Student: The target is a peptidoglycan binding domain-containing protein from the Microgenomates group.

Target sequence: MGIRELIGVGRSKFAHSIPGRIHNVALAASRINGRLIPPGATFSFNEALGDVSASTGFQPAYIIKDGKTVLGDGGGVCQVSTTLFRAALNAGLPIVERWAHAYRVGYYEQDSKPGFDATVYAPGVDLKIKNDTGNNILIQAITDKVNASLTFEFYGTSDGRTVDISAPKIYSESPPPPDLYQDDPTLSNGEVKQTDFAAWGAKAEFNYKVIKNDETVFEKRFFSNYRPWQAVFLRGTKT

Starting minibinder: ESEAIEFLDRLIKLVKILIKKNPDSARALRRLLRKVKRMRREVAASGGDDELDEEALQDLVNDVLDYVYH

Backbone model:
């Protein structure tokens, strides 16, 4: 009841994802889809997401762990939290908790500048969004596996608020570490395979202001500190 | 104040879980646990958020995230 209008939309793209990541994005989005945020409530992404494991249907996909790209259950989950964060910003909702990834991730920059991502990992690292509109908010997810895009829609009752989201300021850039070459006896002699791609470190910030009746009702500076990422190459030694 | 403490308590819980799941990194993770506990004490002792260094907090979260997916 009280759910009448589209009040915010967030989108992201994840082109060139392996099938397991596409699956995980769709599965995680399905856990958020159809949720209601009652008036005055704070929505927890981790609570809505639930357990992320092979036993709950998540497949191996590339994740970053201990400074390395590895296969792990739940790769792609932060595509979903990132997209929901963008929808919440555009809906003009208070952001109670958000954390940037520690490294720049190409997927989140396919259609956005750095700084508009949100990472999660239970129990400690969450995305939390408050419904301060006085009416229920319905979250809907649209996962387009063919075009590798995710959309979140927030439906509720507009209270006339407007949103001001500044362009991100990017600064304090740092170069990637020198390329790392490692021998790999499973690759033929003379083969070189790149397993990780270099990324520059950078700080990013933007201002988020929600205005209602000519008054600021929420304002926050979002800060991100992205560490540099080393390119890694495997050299074949198989004779 | 209490929001920062609540978050830091959740982060302590996460680091303790990571210690159990990553025995090869336990020494580094125990050092990280001490850093999180120290920040919690400093926030609690300040009587508020006046000395909460947002950049230092983000760096601490980044250190924890190095042991999980991003």
């Amino acid at each position: 009841m009280g759910i009448r209008e589209l009040i915010g939309v967030g989108r992201s793209k994840f082109a060139h994802s392996i099938p397991g990541r596409i699956h995980n994005v769709a599965l995680a989005a399905s856990r958020i889809n159809g949720r209601l945020i009652p008036p005055g409530a704070t929505f927890s992404f981790n609570e809505a997401l639930g357990d992320v494991s092979a036993s709950t249907g998540f497949q191996p996909a590339y994740i970053i762990k201990d400074g390395k790209t590895v296969l792990g259950d739940g790769g792609g989950v932060c595509q979903v939290s990132t997209t929901l964060f963008r929808a919440a910003l555009n809906a003009g909702l208070p952001i109670v908790e958000r954390w940037a990834h520690a490294y720049r991730v190409g997927y989140y920059e396919q259609d956005s500048k750095p700084g508009f991502d949100a990472t999660v990992y239970a129990p400690g690292v969450d995305l939390k969004i408050k419904n301060d509109t006085g009416n229920n908010i319905l979250i809907q997810a649209i996962t387009d596996k063919v075009n590798a895009s995710l959309t979140f829609e927030f439906y509720g009752t507009s209270d006339g608020r407007t949103v001001d989201i500044s362009a991100p300021k990017i600064y304090s850039e740092s170069p990637p570490p020198p390329d790392l070459y490692q021998d790999d006896p499973t690759l033929s002699n003379g083969e070189v395979k790149q397993t990780d791609f270099a990324a520059w470190g950078a700080k990013a910030e933007f201002n988020y202001k929600v205005i209602k009746n000519d008054e600021t009702v929420f304002e926050k500076r979002f800060f991100s500190n992205y560490r540099p990422w080393q390119a890694v190459f495997l050299r074949g030694t198989k004779t | 104040e209490s929001e920062a403490i609540e978050f830091l308590d959740r982060l302590i819980k996460l680091v303790k879980i990571l210690i159990k799941k990553n025995p090869d990194s336990a020494r580094a993770l125990r050092r990280l646990l001490r850093k999180v506990k120290r920040m919690r004490r400093e926030v609690a002792a300040s009587g508020g958020d006046d000395e909460l260094d947002e950049e230092a907090l983000q760096d601490l979260v980044n250190d924890v995230l190095d042991y999980v997916y991003h």

All structures and outcomes here are computed predictions, with no binding measured.

What do the binder edits E55D, L57F and Q58R do together?

Tutor: Predicted affinity falls. In the binder's third helix, D55 keeps the salt bridge to target K203 but loses E55's packing on target F223, and F57 gives up L57's contact with target W99. R58 packs on the target's F223 and N225 but brings positive charge near K203. The binder also shifts, so no single edit can be blamed.

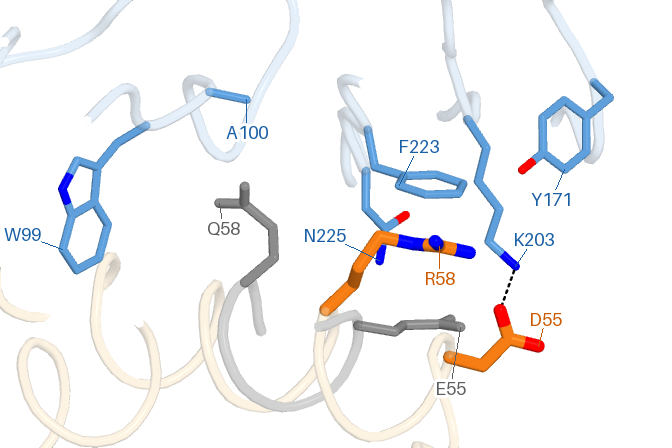
Q58R and E55D near target K203, F223 and N225, with old side chains gray, new ones orange and target residues blue. Dashes in these pictures mark polar contacts in a single prediction; some don't hold up in repeat predictions, and the text doesn't count them.

Student: What about V68M with Y69V, in the binder's tail?

Tutor: Predicted affinity is about the same. M68 keeps the contact with target Y121 and also reaches the target's I63 and K65. V69 loses the tyrosine's packing on I63 and Y121 but forms a backbone hydrogen bond with target I64. Gains and losses may cancel, and the parent sequence stays.

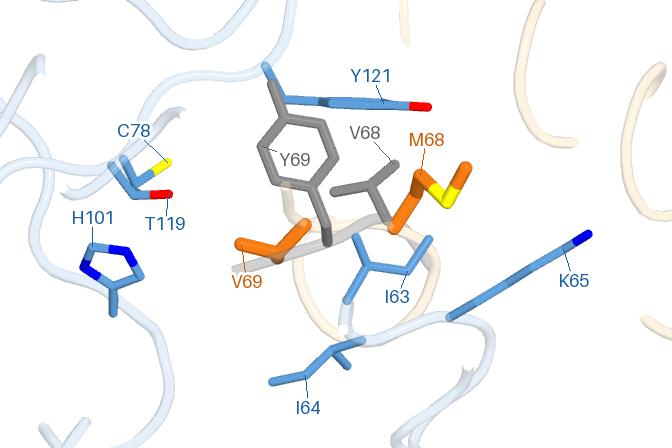
V68M and Y69V beside target I63, I64, K65 and Y121.

Student: And Q58E alone?

Tutor: Predicted affinity falls sharply. Binder Q58 rests against target F223, whereas the mutant cannot be placed reliably on the target. A negative charge may be costly beside that aromatic ring, but there are no dependable new contacts to confirm this.

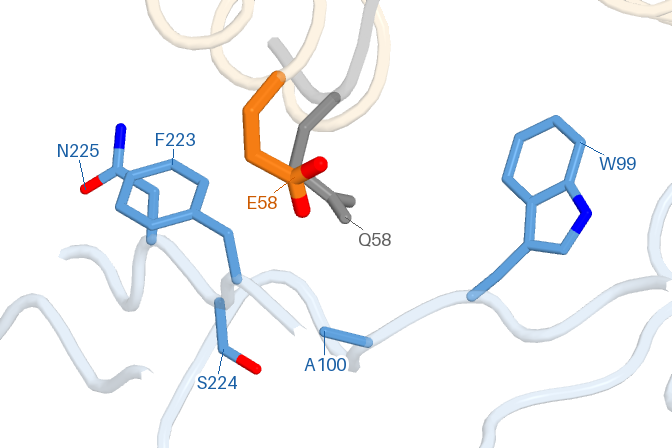
Q58E near target W99, F223 and N225.

Student: How does Y67K fare?

Tutor: It lowers predicted affinity. Binder Y67, at the end of the third helix, only grazes target D66, and lysine forms a salt bridge there. Meanwhile, binder R10 loses its hydrogen bond to the backbone of target G124. An exposed salt bridge may add little, since water competes for both charges.

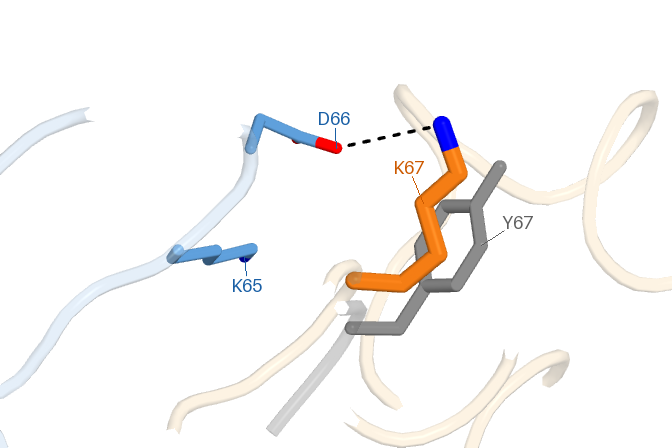
Y67K beside target K65 and D66.

Student: What happens with Y69F?

Tutor: Predicted affinity falls. Binder Y69 lies against the target's I63 and Y121, while phenylalanine keeps only I63. The missing hydroxyl may have helped position the ring, though it has no evident hydrogen bond to the target.

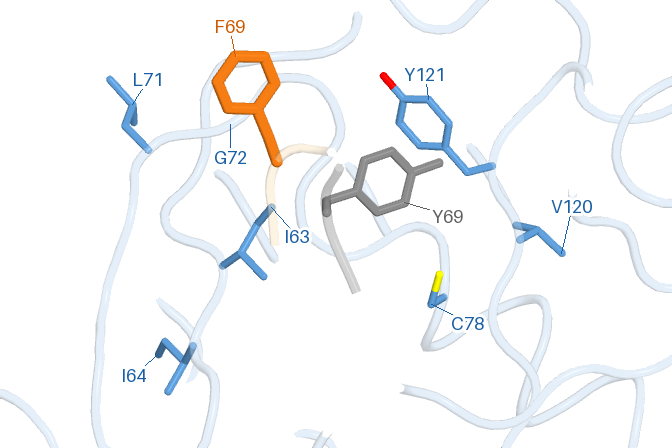
Y69F near target I63 and Y121.

Student: Suppose we combine L14Q, E55Q and L57M.

Tutor: There is a large fall in predicted affinity. L14, in the binder's first helix, packs on the target's Y121, P123 and G124. Glutamine loses G124 and hydrogen bonds to the backbone of Y121 and A122. Binder Q55 keeps target F223 but loses the K203 salt bridge, and M57 still touches target W99. Burying a polar group and removing a charge pair could both hurt, but this mutant cannot separate them.

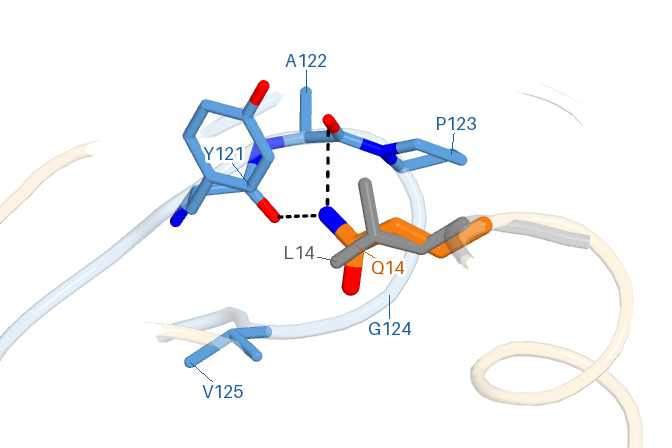
L14Q against target Y121, A122, P123 and G124.

Student: What does R10N do?

Tutor: Predicted affinity drops. From the binder's first helix, R10 makes a salt bridge with target E97 and a hydrogen bond to the G124 backbone. The short, neutral asparagine merely brushes G124. Arginine's reach and charge appear to outweigh any repulsion from nearby target K128.

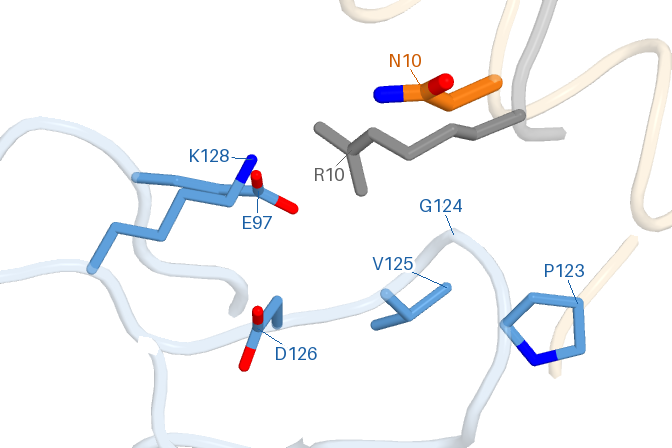
R10N near target E97, G124 and K128.

Student: And L11V with N62A?

Tutor: This pair lowers predicted affinity. In the first helix, V11 loses L11's faint contact with the target's G124 and V125. In the third, A62 still touches target A102 but loses N62's packing on R227 and its hydrogen bond to the N225 backbone. That polar anchor seems the likelier loss, although neither edit is tested alone.

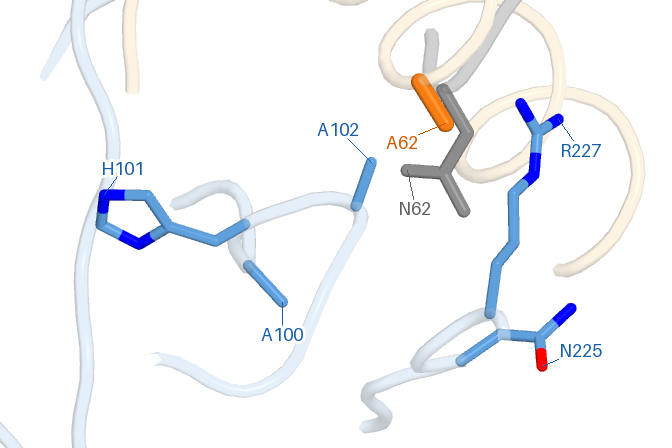
N62A near target A102, N225 and R227.

Student: How about N22Q with E55D?

Tutor: Predicted affinity falls steeply. Binder N22, in a loop, only skims target K65, and glutamine finds no lasting contact. D55 again keeps target K203 but loses F223. Binder F7 also leaves target E97, and R10 loses its bond to G124. The shorter acid may alter how the binder sits, but these changes do not clearly explain so large a fall.

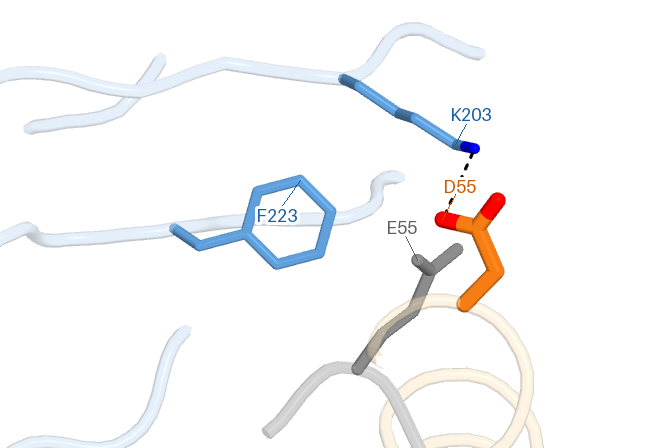
E55D beside target K203 and F223.

Student: What is the effect of Q58M?

Tutor: Predicted affinity goes down. Methionine keeps glutamine's contact with target F223 and adds N225, while binder L11 and L14 move onto target W99. However, binder R10 loses both its E97 salt bridge and its G124 hydrogen bond. Extra packing apparently does not repay that rearrangement.

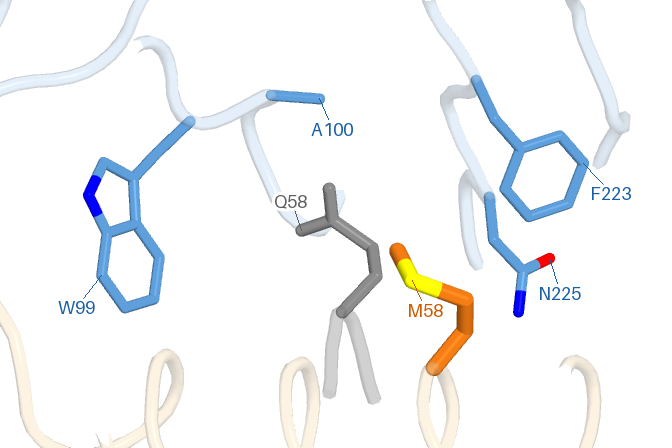
Q58M near target W99, F223 and N225.

Student: And F7L?

Tutor: Predicted affinity falls. F7, in the binder's first helix, spans the target's E97 and W99, while leucine reaches only W99. The broad aromatic ring probably covers this surface better.

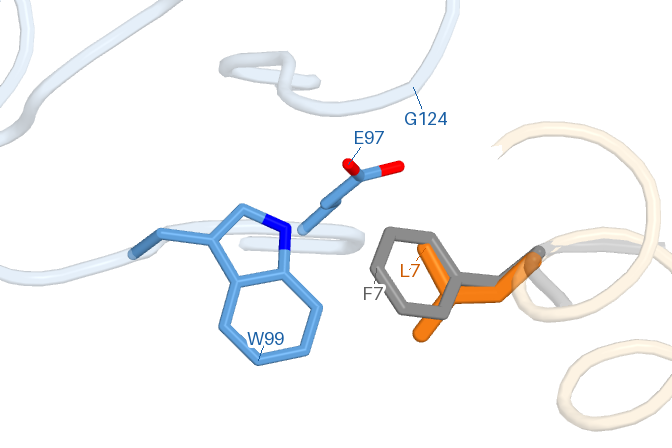
F7L beside target E97 and W99.

Student: What about H70Y, at the binder's last residue?

Tutor: Predicted affinity rises. Histidine lies against target H101, whereas tyrosine settles among the target's V52, G74, V77, C78, V120 and Y121. This largely nonpolar pocket plausibly suits a bigger aromatic ring. The mutant becomes the parent sequence.

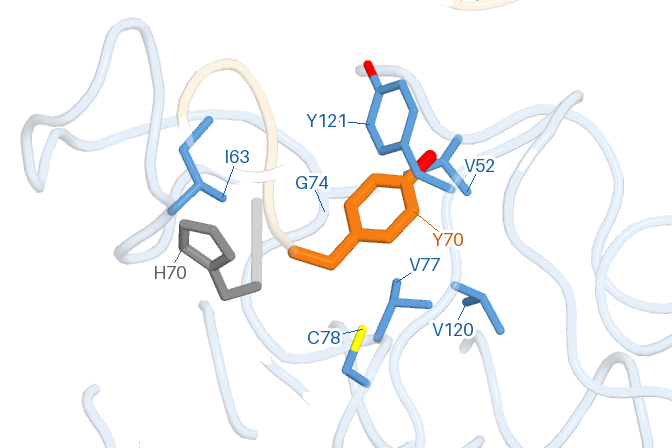
H70Y near target V52, G74, V77, C78 and Y121, with the old binder overlaid on the new pose.

Student: On that parent sequence, what do E51D and V68E do?

Tutor: They raise predicted affinity, and both are carried forward. Binder position 51 has no stable target contact either way. Where V68 touches target Y121, E68 packs on the target's I64 and H101 and hydrogen bonds to T119 and the backbones of I64 and A102. Binder L18 and L65 gain packing too, although Y70 leaves V77 and C78. The new polar contacts are a plausible cause, but E51D may contribute.

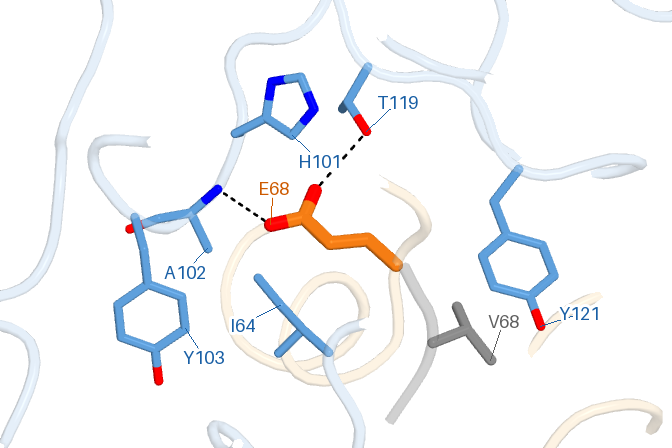
V68E among target I64, H101, A102 and T119.

Student: How does F7E with Y70R turn out?

Tutor: Predicted affinity falls a long way. Binder E7 loses the ring's packing and puts negative charge near target E97. In this parent sequence, Y70 is modelled against the target's Y62, I63, I64, Y107 and W229, among others, with several hydrogen bonds. Arginine instead packs only on the target's V52 and Y121. Both edits swap an aromatic ring for a charge, and either could be costly.

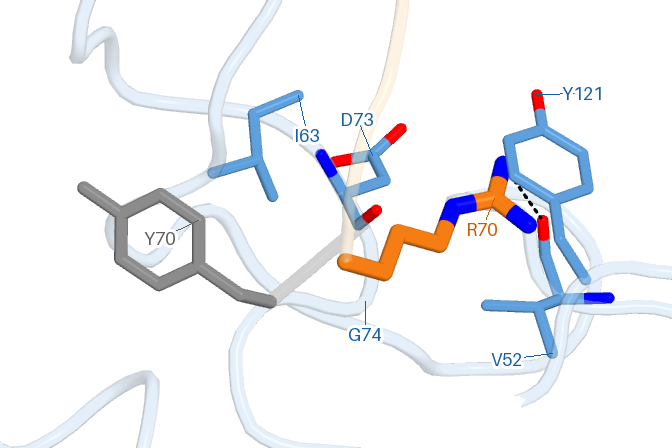
Y70R near target V52, I63 and Y121, with the old binder overlaid on the new pose.

Student: What about L18F, D66E and Y69S together?

Tutor: Predicted affinity rises, making this the parent sequence. Binder F18 packs on target Y121, as leucine does. Binder E66 keeps the hydrogen bonds to target Y103 and the backbone of target D66 and G67. It loses the R227 salt bridge but adds packing on Y103 and no longer crowds target D66 with like charge.

Binder Y69, which occupies the V77 and C78 pocket before the edit, becomes a serine whose backbone bonds to target I64, and Y70 takes the pocket. Charge relief and a better seated tail may both help, but no edit is isolated.

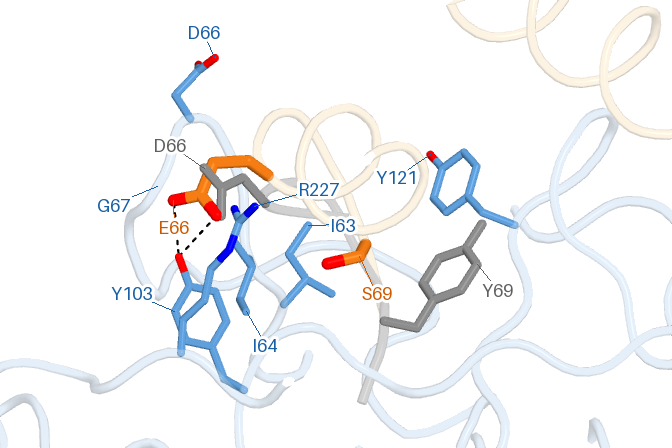
D66E and Y69S near target I64, D66, G67, Y103 and R227.

Student: And S25N?

Tutor: Predicted affinity hardly moves. In a binder loop, asparagine turns serine's glancing contact with target D66 into a hydrogen bond, while binder E68 loses a salt bridge to target K65. These may offset each other, and the edit is not kept.

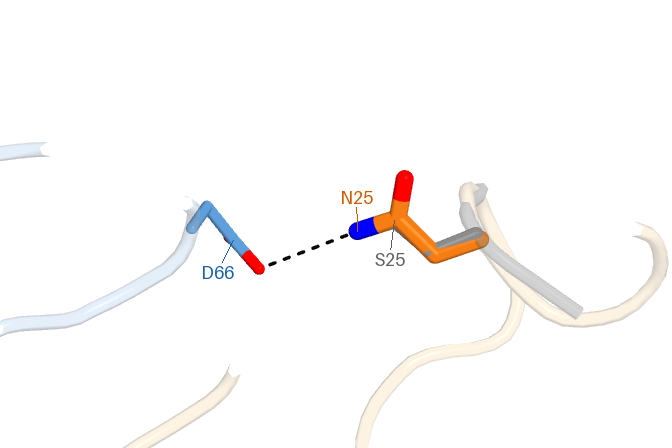
S25N beside target D66.

Student: Which design is best overall, and what does this target want?

Tutor: The best carries L18F, E51D, D66E, V68E, Y69S and H70Y. Its predicted affinity is far above the starting design's, and its interface is modelled with confidence.

Final sequence: ESEAIEFLDRLIKLVKIFIKKNPDSARALRRLLRKVKRMRREVAASGGDDDLDEEALQDLVNDVLEYESY

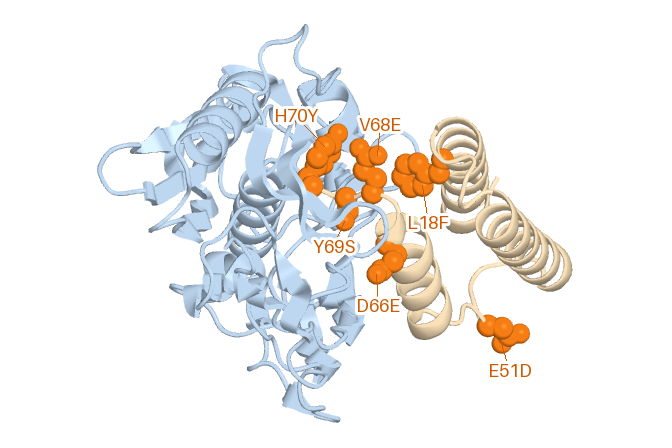
The whole final complex, with the target pale blue, the binder pale orange and side chains that differ from the start as orange spheres.

On the binder's first helix, the predictions favor an aromatic ring at 7 against target W99 and a long, positive side chain at 10 for target E97 and the G124 backbone. Nonpolar residues at 14 and 18 cover the target's Y121 to G124 stretch.

On the third helix, they favor glutamate at 55, reaching target F223 and a basic residue, now R221. Leucine at 57 and glutamine at 58 pack around the target's W99 and F223, and asparagine at 62 bonds to the N225 backbone.

Toward the tail, they favor tyrosine at 70 for the target's V52, V77 and C78 pocket. Glutamates at 66 and 68 and a small residue at 69 also fit, though that evidence comes from combined edits.

The predictions disfavor replacing Q58, above all with an acid, shrinking F7 or R10, and the combinations that shorten E55 or put charges at 7 and 70. Extra contacts at the rim, such as those to target D66, bring no predicted gain when established ones are lost.